# Shaping an antibody interface on the glycine cleavage H protein

The target is the glycine cleavage system H protein from an unclassified member of the Nitrosomonadales.

Target sequence: MRTINELKFSQDHVWLAHIDSNKYHLGITDFAQDLLGDIVFVDIKLNVAIPPNSPLGIIESVKTASDIVSPANIKVIGLNPLIEKSPETINDKPYETWICEITLDSDVEIDNLLNYEHYLDLIKE

The binder is an antibody Fv with these starting sequences: VH: EVQLQQSGAELVRPGALVKLSCKASGFTITIRAIHWVKQRPEQGLEWIGWINLRYGKTIYDPRFRGKASITADTSSNTAYLQLSSLTSEDAAVYYCATGPGKRLFLISYWGQGTTLTVSA VL: DIQMTQSPSSLFASLGGKVTITCKASQDISYFLAWFQHKPGKGPRLLIHYASTLQPGIPSRFSGSGSGRDYSFSISNLEPEDIATYYCLQYHDLNTFGGGTKLEIK

Computed backbone of the complex, before any changes:
């Protein structure tokens, strides 16, 4: 189990967790799932290169449709099967429930992401 | 093929209550949301709300709370729109609609509409 | 509550010509905008979703663009069957239709 201090965060409320080599898990933050409400549908673009700040997929709650915004130059290589079956798990355990597995082109892109403390400063009202 | 068949035209008196129906075929109403939309000639289309039986949710636009009630009957695969305390402003064509697959908010399939006339 | 402002409310155009309709959202709705065609006696027809994605079977002379708050819809090479009322719909936060645009061809 990874700790929240091992995660990297984007300004668009996406987190990355390193797995091995150039592979990462990607999910959304607790702040993001709270704003969305009950999540009912996720659709992700597979096996295409996605630049930073572009949609990698969509996420729908009972009242809101939102893009999932890529934090870096990535390629999505797999979906979490739990999300297809039970997308509401994201609401319950947002930092354990990864949405997709991605590859990064370069480690340098991680250096520009936020740690948890700086992310908390970002979402202060 | 996805189809929505709506009930026929209604002529009702002010203050009355009416219940419009929308029978689905080609899918079950337990897996797709059913939306209701009002159309008056000069006001265009107005979204009323939707029902999603999979998640047990019904949501209304605030302008229709207290006016509209959306229900469904799974045994007949039919959604209903009930309008209460009818006035001339409720006279309109009412559509039911649904989206593709699991998408909740993208409306892509429409019924033929039901004309509601309110006369004194 | 998201408001949609659609312009113009009516249009006259010539066969073979081009028309453009705009919608402006009261707040950022990303790409969650659809365009519909509505003819009397029928339910509306979805033409475009996600701002620019054409539905299967819709001719390429229909197009959409925009993001954020500002969206455009165009019909090129106008045909008689394009006489209809056109609506935008935001589906980012619940659903809100624009006021509609009546298209007439002379």
């Amino acid at each position: 189990m990874r700790t929240i201090n091992e995660l990297k965060f984007s300004q668009d409320h996406v987190w990355l967790a390193h797995i091995d080599s150039n592979k990462y898990h990607l999910g959304i933050t607790d702040f993001a799932q709270d704003l969305l409400g009950d999540i009912v549908f996720v659709d992700i673009k597979l096996n295409v290169a996605i630049p930073p700040n572009s949609p990698l997929g969509i996420i729908e709650s009972v009242k809101t449709a939102s893009d999932i915004v890529s934090p870096a130059n990535i390629k999505v290589i797999g979906l979490n099967p739990l999300i297809e079956k039970s997308p509401e798990t994201i609401n319950d355990k947002p930092y354990e429930t990864w949405i997709c597995e991605i590859t990064l082109d370069s480690d340098v892109e991680i250096d520009n992401l936020l740690n948890y403390e700086h992310y908390l400063d970002l979402i202060k009202e | 093929e996805v189809q929505l068949q709506q009930s026929g035209a209604e002529l009702v008196r002010p203050g009355a209550l009416v219940k419009l129906s929308c029978k689905a075929s080609g899918f079950t109403i337990t897996i797709r949301a059913i939306h209701w939309v009002k159309q008056r000639p000069e006001q265009g289309l107005e979204w009323i709300g939707w029902i999603n039986l999979r998640y047990g949710k019904t949501i209304y636009d605030p302008r229709f709370r207290g006016k509209a009630s959306i229900t469904a009957d799974t045994s007949s695969n039919t959604a209903y729109l009930q309008l209460s305390s009818l006035t001339s402003e409720d006279a309109a064509v009412y559509y039911c609609a649904t989206g593709p697959g699991k998408r909740l908010f993208l409306i892509s399939y429409w019924g033929q509409g039901t004309t509601l006339t309110v006369s004194a | 509550d998201i408001q949609m402002t659609q312009s113009p409310s009516s249009l006259f155009a010539s066969l073979g010509g081009k028309v453009t309709i705009t919608c402006k959202a009261s707040q950022d709705i990303s790409y969650f905008l659809a365009w519909f065609q509505h003819k009397p006696g029928k339910g509306p027809r979805l033409l475009i979703h996600y701002a620019s994605t054409l539905q299967p079977g819709i001719p390429s002379r229909f197009s959409g663009s925009g993001s954020g708050r500002d969206y455009s819809f165009s019909i090129s090479n106008l045909e008689p069957e394009d006489i209809a009322t056109y609506y935008c719909l935001q589906y980012h936060d619940l659903n809100t239709f624009g006021g509609g645009t009546k298209l007439e061809i002379k």

The site centres on strand residues V40, F41, I58, E60 and T64 to D67, together with the loop residues V62 and K63. Target residues carry no prefix, while H: and L: mark the binder's heavy and light chains, each numbered sequentially. All structures and outcomes here are computed predictions, untested by experiment. Each mutant is compared with its parent, the best design up to that point.

## Contacts around V40, E60 and D67

We begin with H:Y55F/L:S30N. In CDR-H2, H:Y55 rests against V40, while L:S30 in CDR-L1 hydrogen-bonds to D67. The mutant comes out behind in the prediction and is set aside. It cannot be placed reliably on the target, so its contacts are unknown. The longer asparagine may miss serine's bond, though the loss of the tyrosine hydroxyl cannot be judged separately.

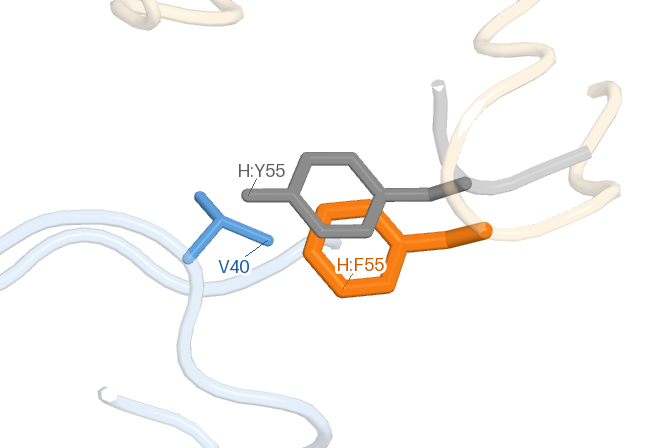
H:Y55F beside V40, with the old side chain in gray, the new one in orange and the target in blue. Dashes in these pictures mark polar contacts in a single prediction; the text counts only contacts that most of the models share.

H:R103N/L:H92Y alters both CDR3 loops. H:R103 lies against F41 and forms a salt bridge with E60, and L:H92 bonds to the A65 backbone through both its main chain and its side chain. The pair is predicted to destabilize the complex. The new geometry is uncertain, but a short, neutral asparagine cannot form a salt bridge, which is a plausible cost.

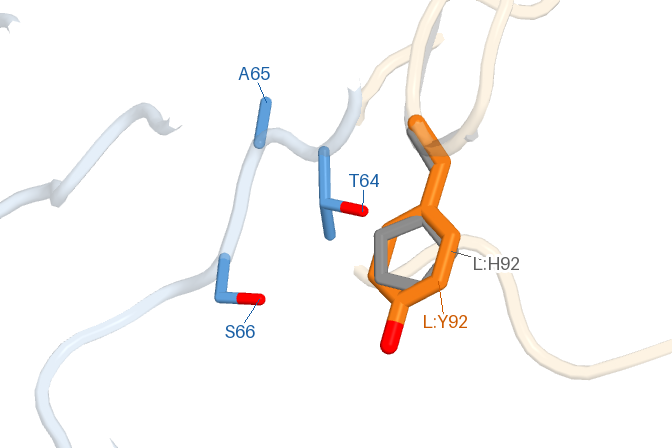
L:H92Y near T64, A65 and S66, overlaid on the parent's pose.

In H:Y55E/L:Y91F, the ring against V40 becomes an acid, and a tyrosine that only grazes A65 loses its hydroxyl. These substitutions are expected to hurt. No dependable pose emerges, but a carboxylate, which prefers water, is probably a poor neighbour for valine.

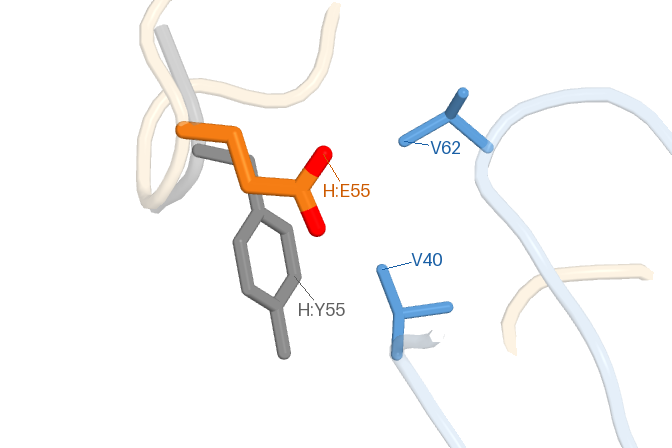
H:Y55E with V40 and V62, superimposed on the parent's pose.

## Aromatic side chains against the strands

H:F105E/L:Y50V replaces two rings. H:F105 covers V62, K63 and T64, while L:Y50 touches I58 and hydrogen-bonds to D67. The combination is predicted to be damaging, and its contacts are unresolved. Glutamate might in principle pair with K63, but it offers less nonpolar surface, and valine has neither the reach nor the hydroxyl of tyrosine. Either loss could be responsible.

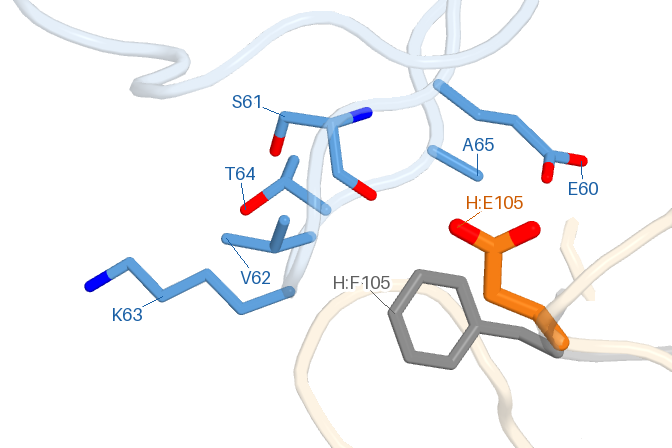
H:F105E beside the stretch from E60 to A65, laid onto the parent's pose.

L:S30K/L:F32Q/L:H92I changes the serine bonded to D67, the histidine bonded to A65, and L:F32, whose ring spans I58, A65, S66 and D67. The prediction puts this mutant behind the parent, without a clear binding arrangement. Any attraction between lysine and D67 may be outweighed by losing the ring, or by isoleucine's inability to make a side-chain hydrogen bond.

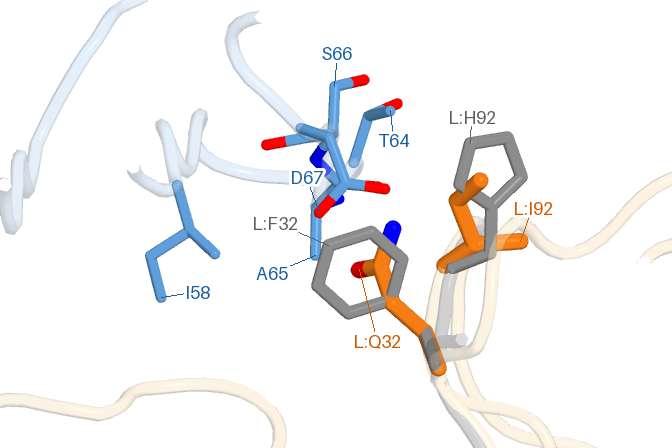
L:F32Q and L:H92I near I58 and T64 to D67, overlaid on the parent's pose.

H:Y55N/H:R103Y removes the tyrosine beside V40 and introduces one where arginine meets F41 and E60. The exchange is expected to hurt. With no trustworthy structure, we can only infer that a ring near F41 fails to make up for the lost charge pair, the smaller side chain at V40, or both.

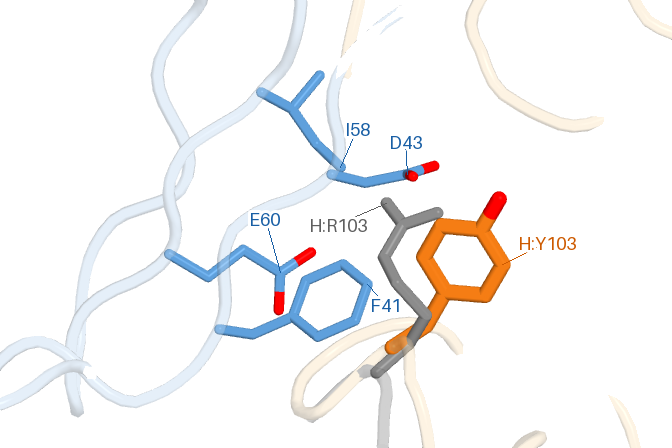
H:R103Y among F41, D43, I58 and E60, shown in the parent's pose.

## The rim and the light-chain loops

H:I31D/H:K102G acts at the periphery: H:I31 has no persistent target contact, and H:K102 only brushes F41 and E84. The mutant is predicted to destabilize the complex, and its placement is uncertain. The parent's contacts do not explain this, although glycine might loosen CDR-H3.

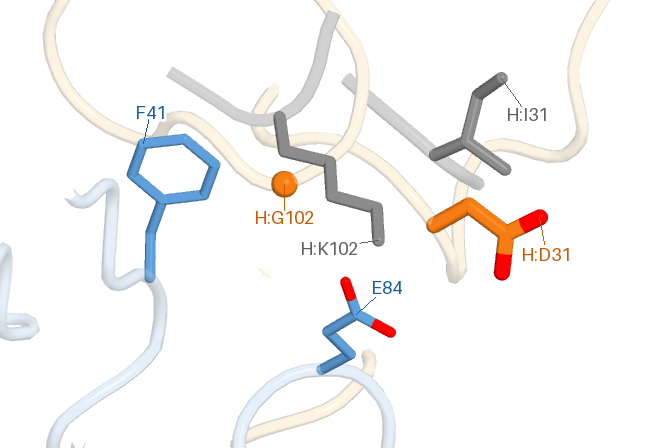
H:K102G and H:I31D, with target residues F41 and E84.

L:S30G/L:F32W removes the hydroxyl that bonds to D67 and enlarges the ring lying over I58 and A65 to D67. It comes out behind in the prediction, with no settled pose. A lost hydrogen bond and crowding by the indole are both reasonable suspects.

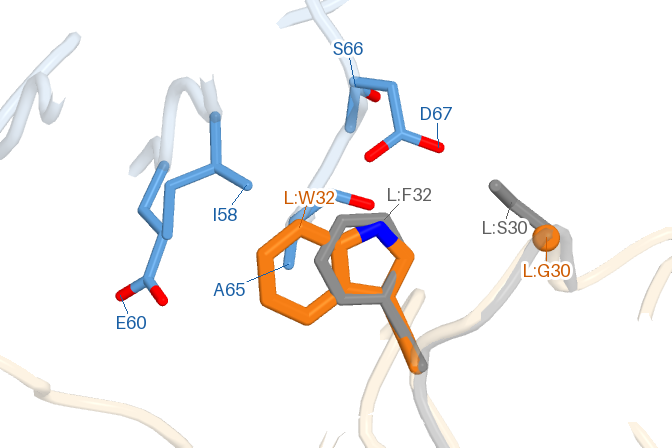
L:F32W and L:S30G near I58, E60 and A65 to D67, superimposed on the parent's pose.

H:R103Q/L:L94S replaces the arginine paired with E60 and a leucine whose backbone bonds to that of K63. This is predicted to be damaging, and the new contacts cannot be read. Serine can still offer a backbone bond, so suspicion falls on the uncharged glutamine. Asparagine, tyrosine and glutamine at H:103 all accompany setbacks, though none is tested alone.

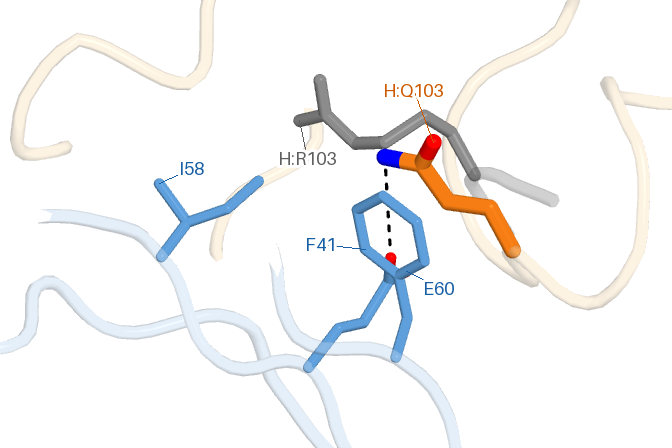
H:R103Q with F41, I58 and E60.

L:F32W/L:D93F again enlarges the ring over I58, now also replacing an aspartate that skims K63 and T64. The parent stays ahead in the prediction, and the mutant has no well-defined pose. Both tryptophan mutants fit the idea that this spot suits a smaller ring, but their accompanying substitutions could also be to blame.

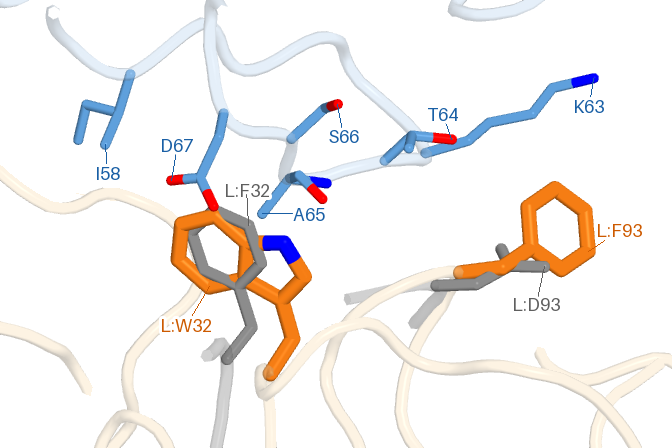
L:F32W and L:D93F beside I58 and K63 to D67.

H:K102N/L:H92K changes the lysine loosely adjoining F41 and E84, along with the histidine bonded to A65. The pair is predicted to stabilize the complex, and this mutant becomes the parent. H:N102 hydrogen-bonds to the V40 backbone and sits against F41. L:K92 keeps both kinds of bond to A65 and adds one from its own backbone to T64. Elsewhere, H:K57 now meets V62.

A short amide is well suited to an exposed peptide group on a strand, so asparagine plausibly turns a loose contact into a specific one. Both positions gain interactions, however, and neither can take sole credit.

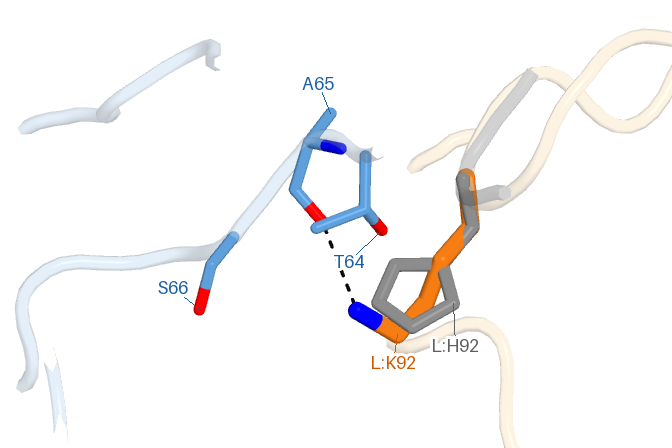
L:H92K alongside T64, A65 and S66.

## The surface around V40 and the V62–K63 loop

H:N102Y/L:Y31H replaces the asparagine now bonded to V40 and the tyrosine that leans on P55. The substitutions are expected to hurt. The resulting arrangement is unclear, but tyrosine is probably too long to reproduce the amide's bond, and histidine may cover the proline less well.

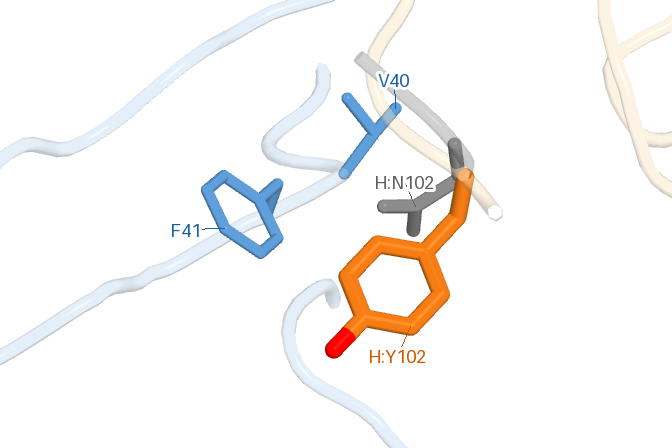
H:N102Y next to V40 and F41.

H:I29L/H:Y55F makes two conservative changes. H:I29 has no lasting contact with the target, and H:Y55 touches both V40 and V62 in this parent. The mutant comes out far behind in the prediction and cannot be positioned with confidence. The known contacts do not account for so large an effect. Altered branching at H:29 might disturb the packing of CDR-H1, but this pair cannot separate that from the missing hydroxyl.

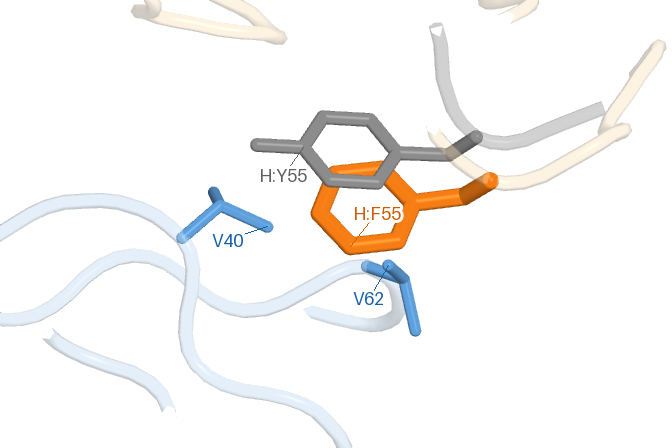
H:Y55F with V40 and V62.

In H:L104N/L:Y31F, the leucine against V40 and V62 becomes an amide, and the ring on P55 loses its hydroxyl. The result is predicted to be severely damaging. No reliable structure shows why, but putting a polar group between two valines is likely to cost more than trimming a ring that could still cover P55.

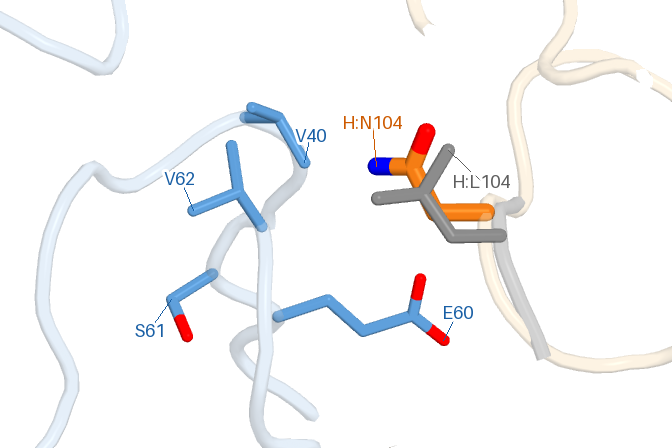
H:L104N among V40, E60, S61 and V62.

H:L53P/H:F105G/L:D93E changes a leucine with no regular target contact, the ring covering V62 to T64, and the aspartate at the fringe of K63 and T64. Together they are predicted to destabilize the complex greatly, leaving the pose undetermined. Glycine removes the whole aromatic side chain, a likely cost that agrees with the earlier H:F105E mutant. Proline may also distort CDR-H2.

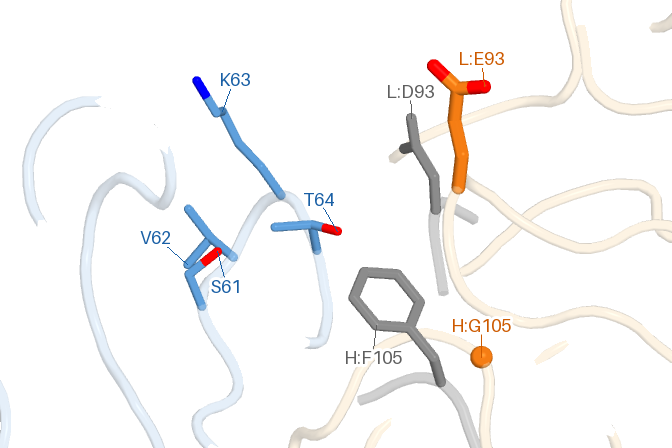
H:F105G and L:D93E near S61 to T64, laid onto the parent's pose.

L:D93E/L:L94G alters neighbours in CDR-L3. In this parent both make only glancing contact with K63, as L:D93 also does with T64. The pair is predicted to be advantageous and is carried forward. The new residues remain just as peripheral, but L:K92 gains a side-chain hydrogen bond to T64. Glycine's flexibility may let the loop adjust, although glutamate could contribute too. A substitution can thus act through a neighbour's contacts.

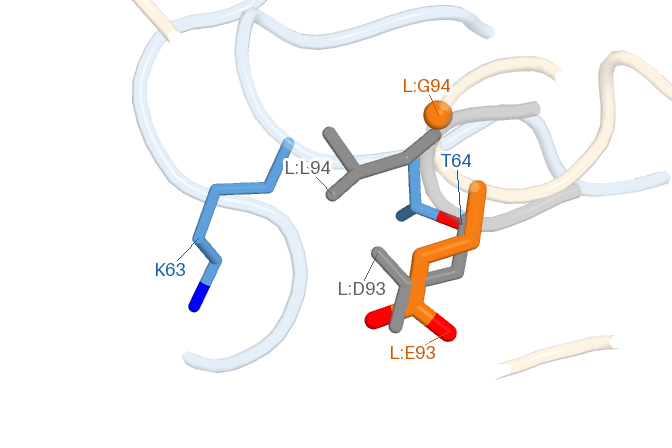
L:D93E and L:L94G beside K63 and T64.

H:Y55F/H:L104P/H:S108A changes two residues that each rest on V40 and V62, plus a serine without a stable target contact. This mutant comes out ahead in the prediction, and all three substitutions are kept. H:F55 retains both valines and also reaches D38. H:P104 lies against V40 and E60, giving up V62, while H:F105 loses its contact with T64.

Unlike asparagine, proline keeps H:104 nonpolar, and it may also stiffen CDR-H3 in a useful shape. H:Y55F appears in two unfavourable mutants as well as here, so its hydroxyl seems dispensable in this setting, but its own effect remains unknown.

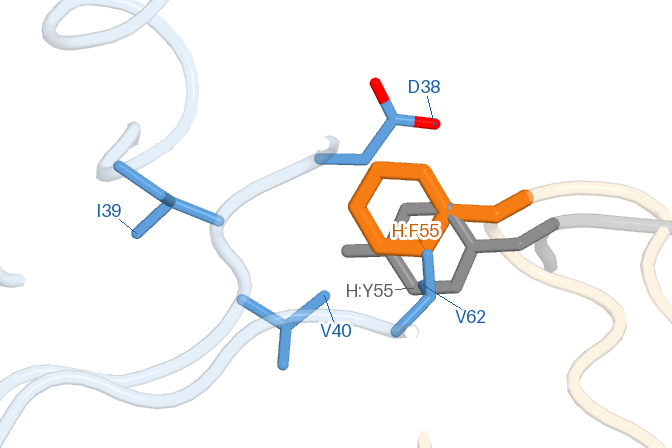
H:Y55F with D38, I39, V40 and V62.

## The assembled interface

That mutant is the best design overall, with these sequences: VH: EVQLQQSGAELVRPGALVKLSCKASGFTITIRAIHWVKQRPEQGLEWIGWINLRFGKTIYDPRFRGKASITADTSSNTAYLQLSSLTSEDAAVYYCATGPGNRPFLIAYWGQGTTLTVSA VL: DIQMTQSPSSLFASLGGKVTITCKASQDISYFLAWFQHKPGKGPRLLIHYASTLQPGIPSRFSGSGSGRDYSFSISNLEPEDIATYYCLQYKEGNTFGGGTKLEIK

It carries H:Y55F/H:K102N/H:L104P/H:S108A and L:H92K/L:D93E/L:L94G, and comes out far ahead of the starting design in the prediction. Its interface is modelled with moderate confidence and also includes a salt bridge from the unchanged H:R54 to E88.

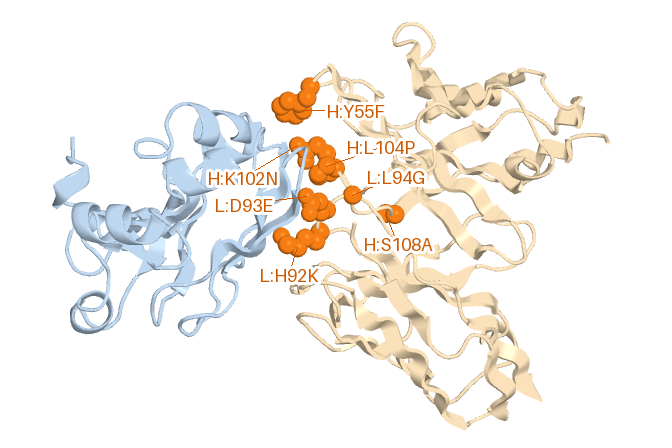
The final complex, with the target in pale blue, the binder in pale orange and side chains that differ from the start as orange spheres.

## What this target asks of a binder

Because every mutant combines substitutions, preferences at single positions are inferences. On the heavy chain, the predictions favor nonpolar cover for V40 and V62, supplied by aromatic rings at H:50, H:55 and H:105 and by proline or leucine at H:104. Beside that patch, they favor a short amide at H:102 for the V40 backbone and arginine at H:103 for F41 and E60.

On the light chain, they favor phenylalanine at L:32 over I58 and the adjoining strand, tyrosine at L:31 against P55, and hydroxyls at L:30 and L:50 for D67. Lysine at L:92 supplies hydrogen bonds to T64 and A65, perhaps assisted by glutamate and glycine at the next two positions.

The predictions argue against putting acids or amides in place of the nonpolar residues on the valines, neutralizing H:R103, removing the H:F105 ring, or removing or enlarging the ring at L:32.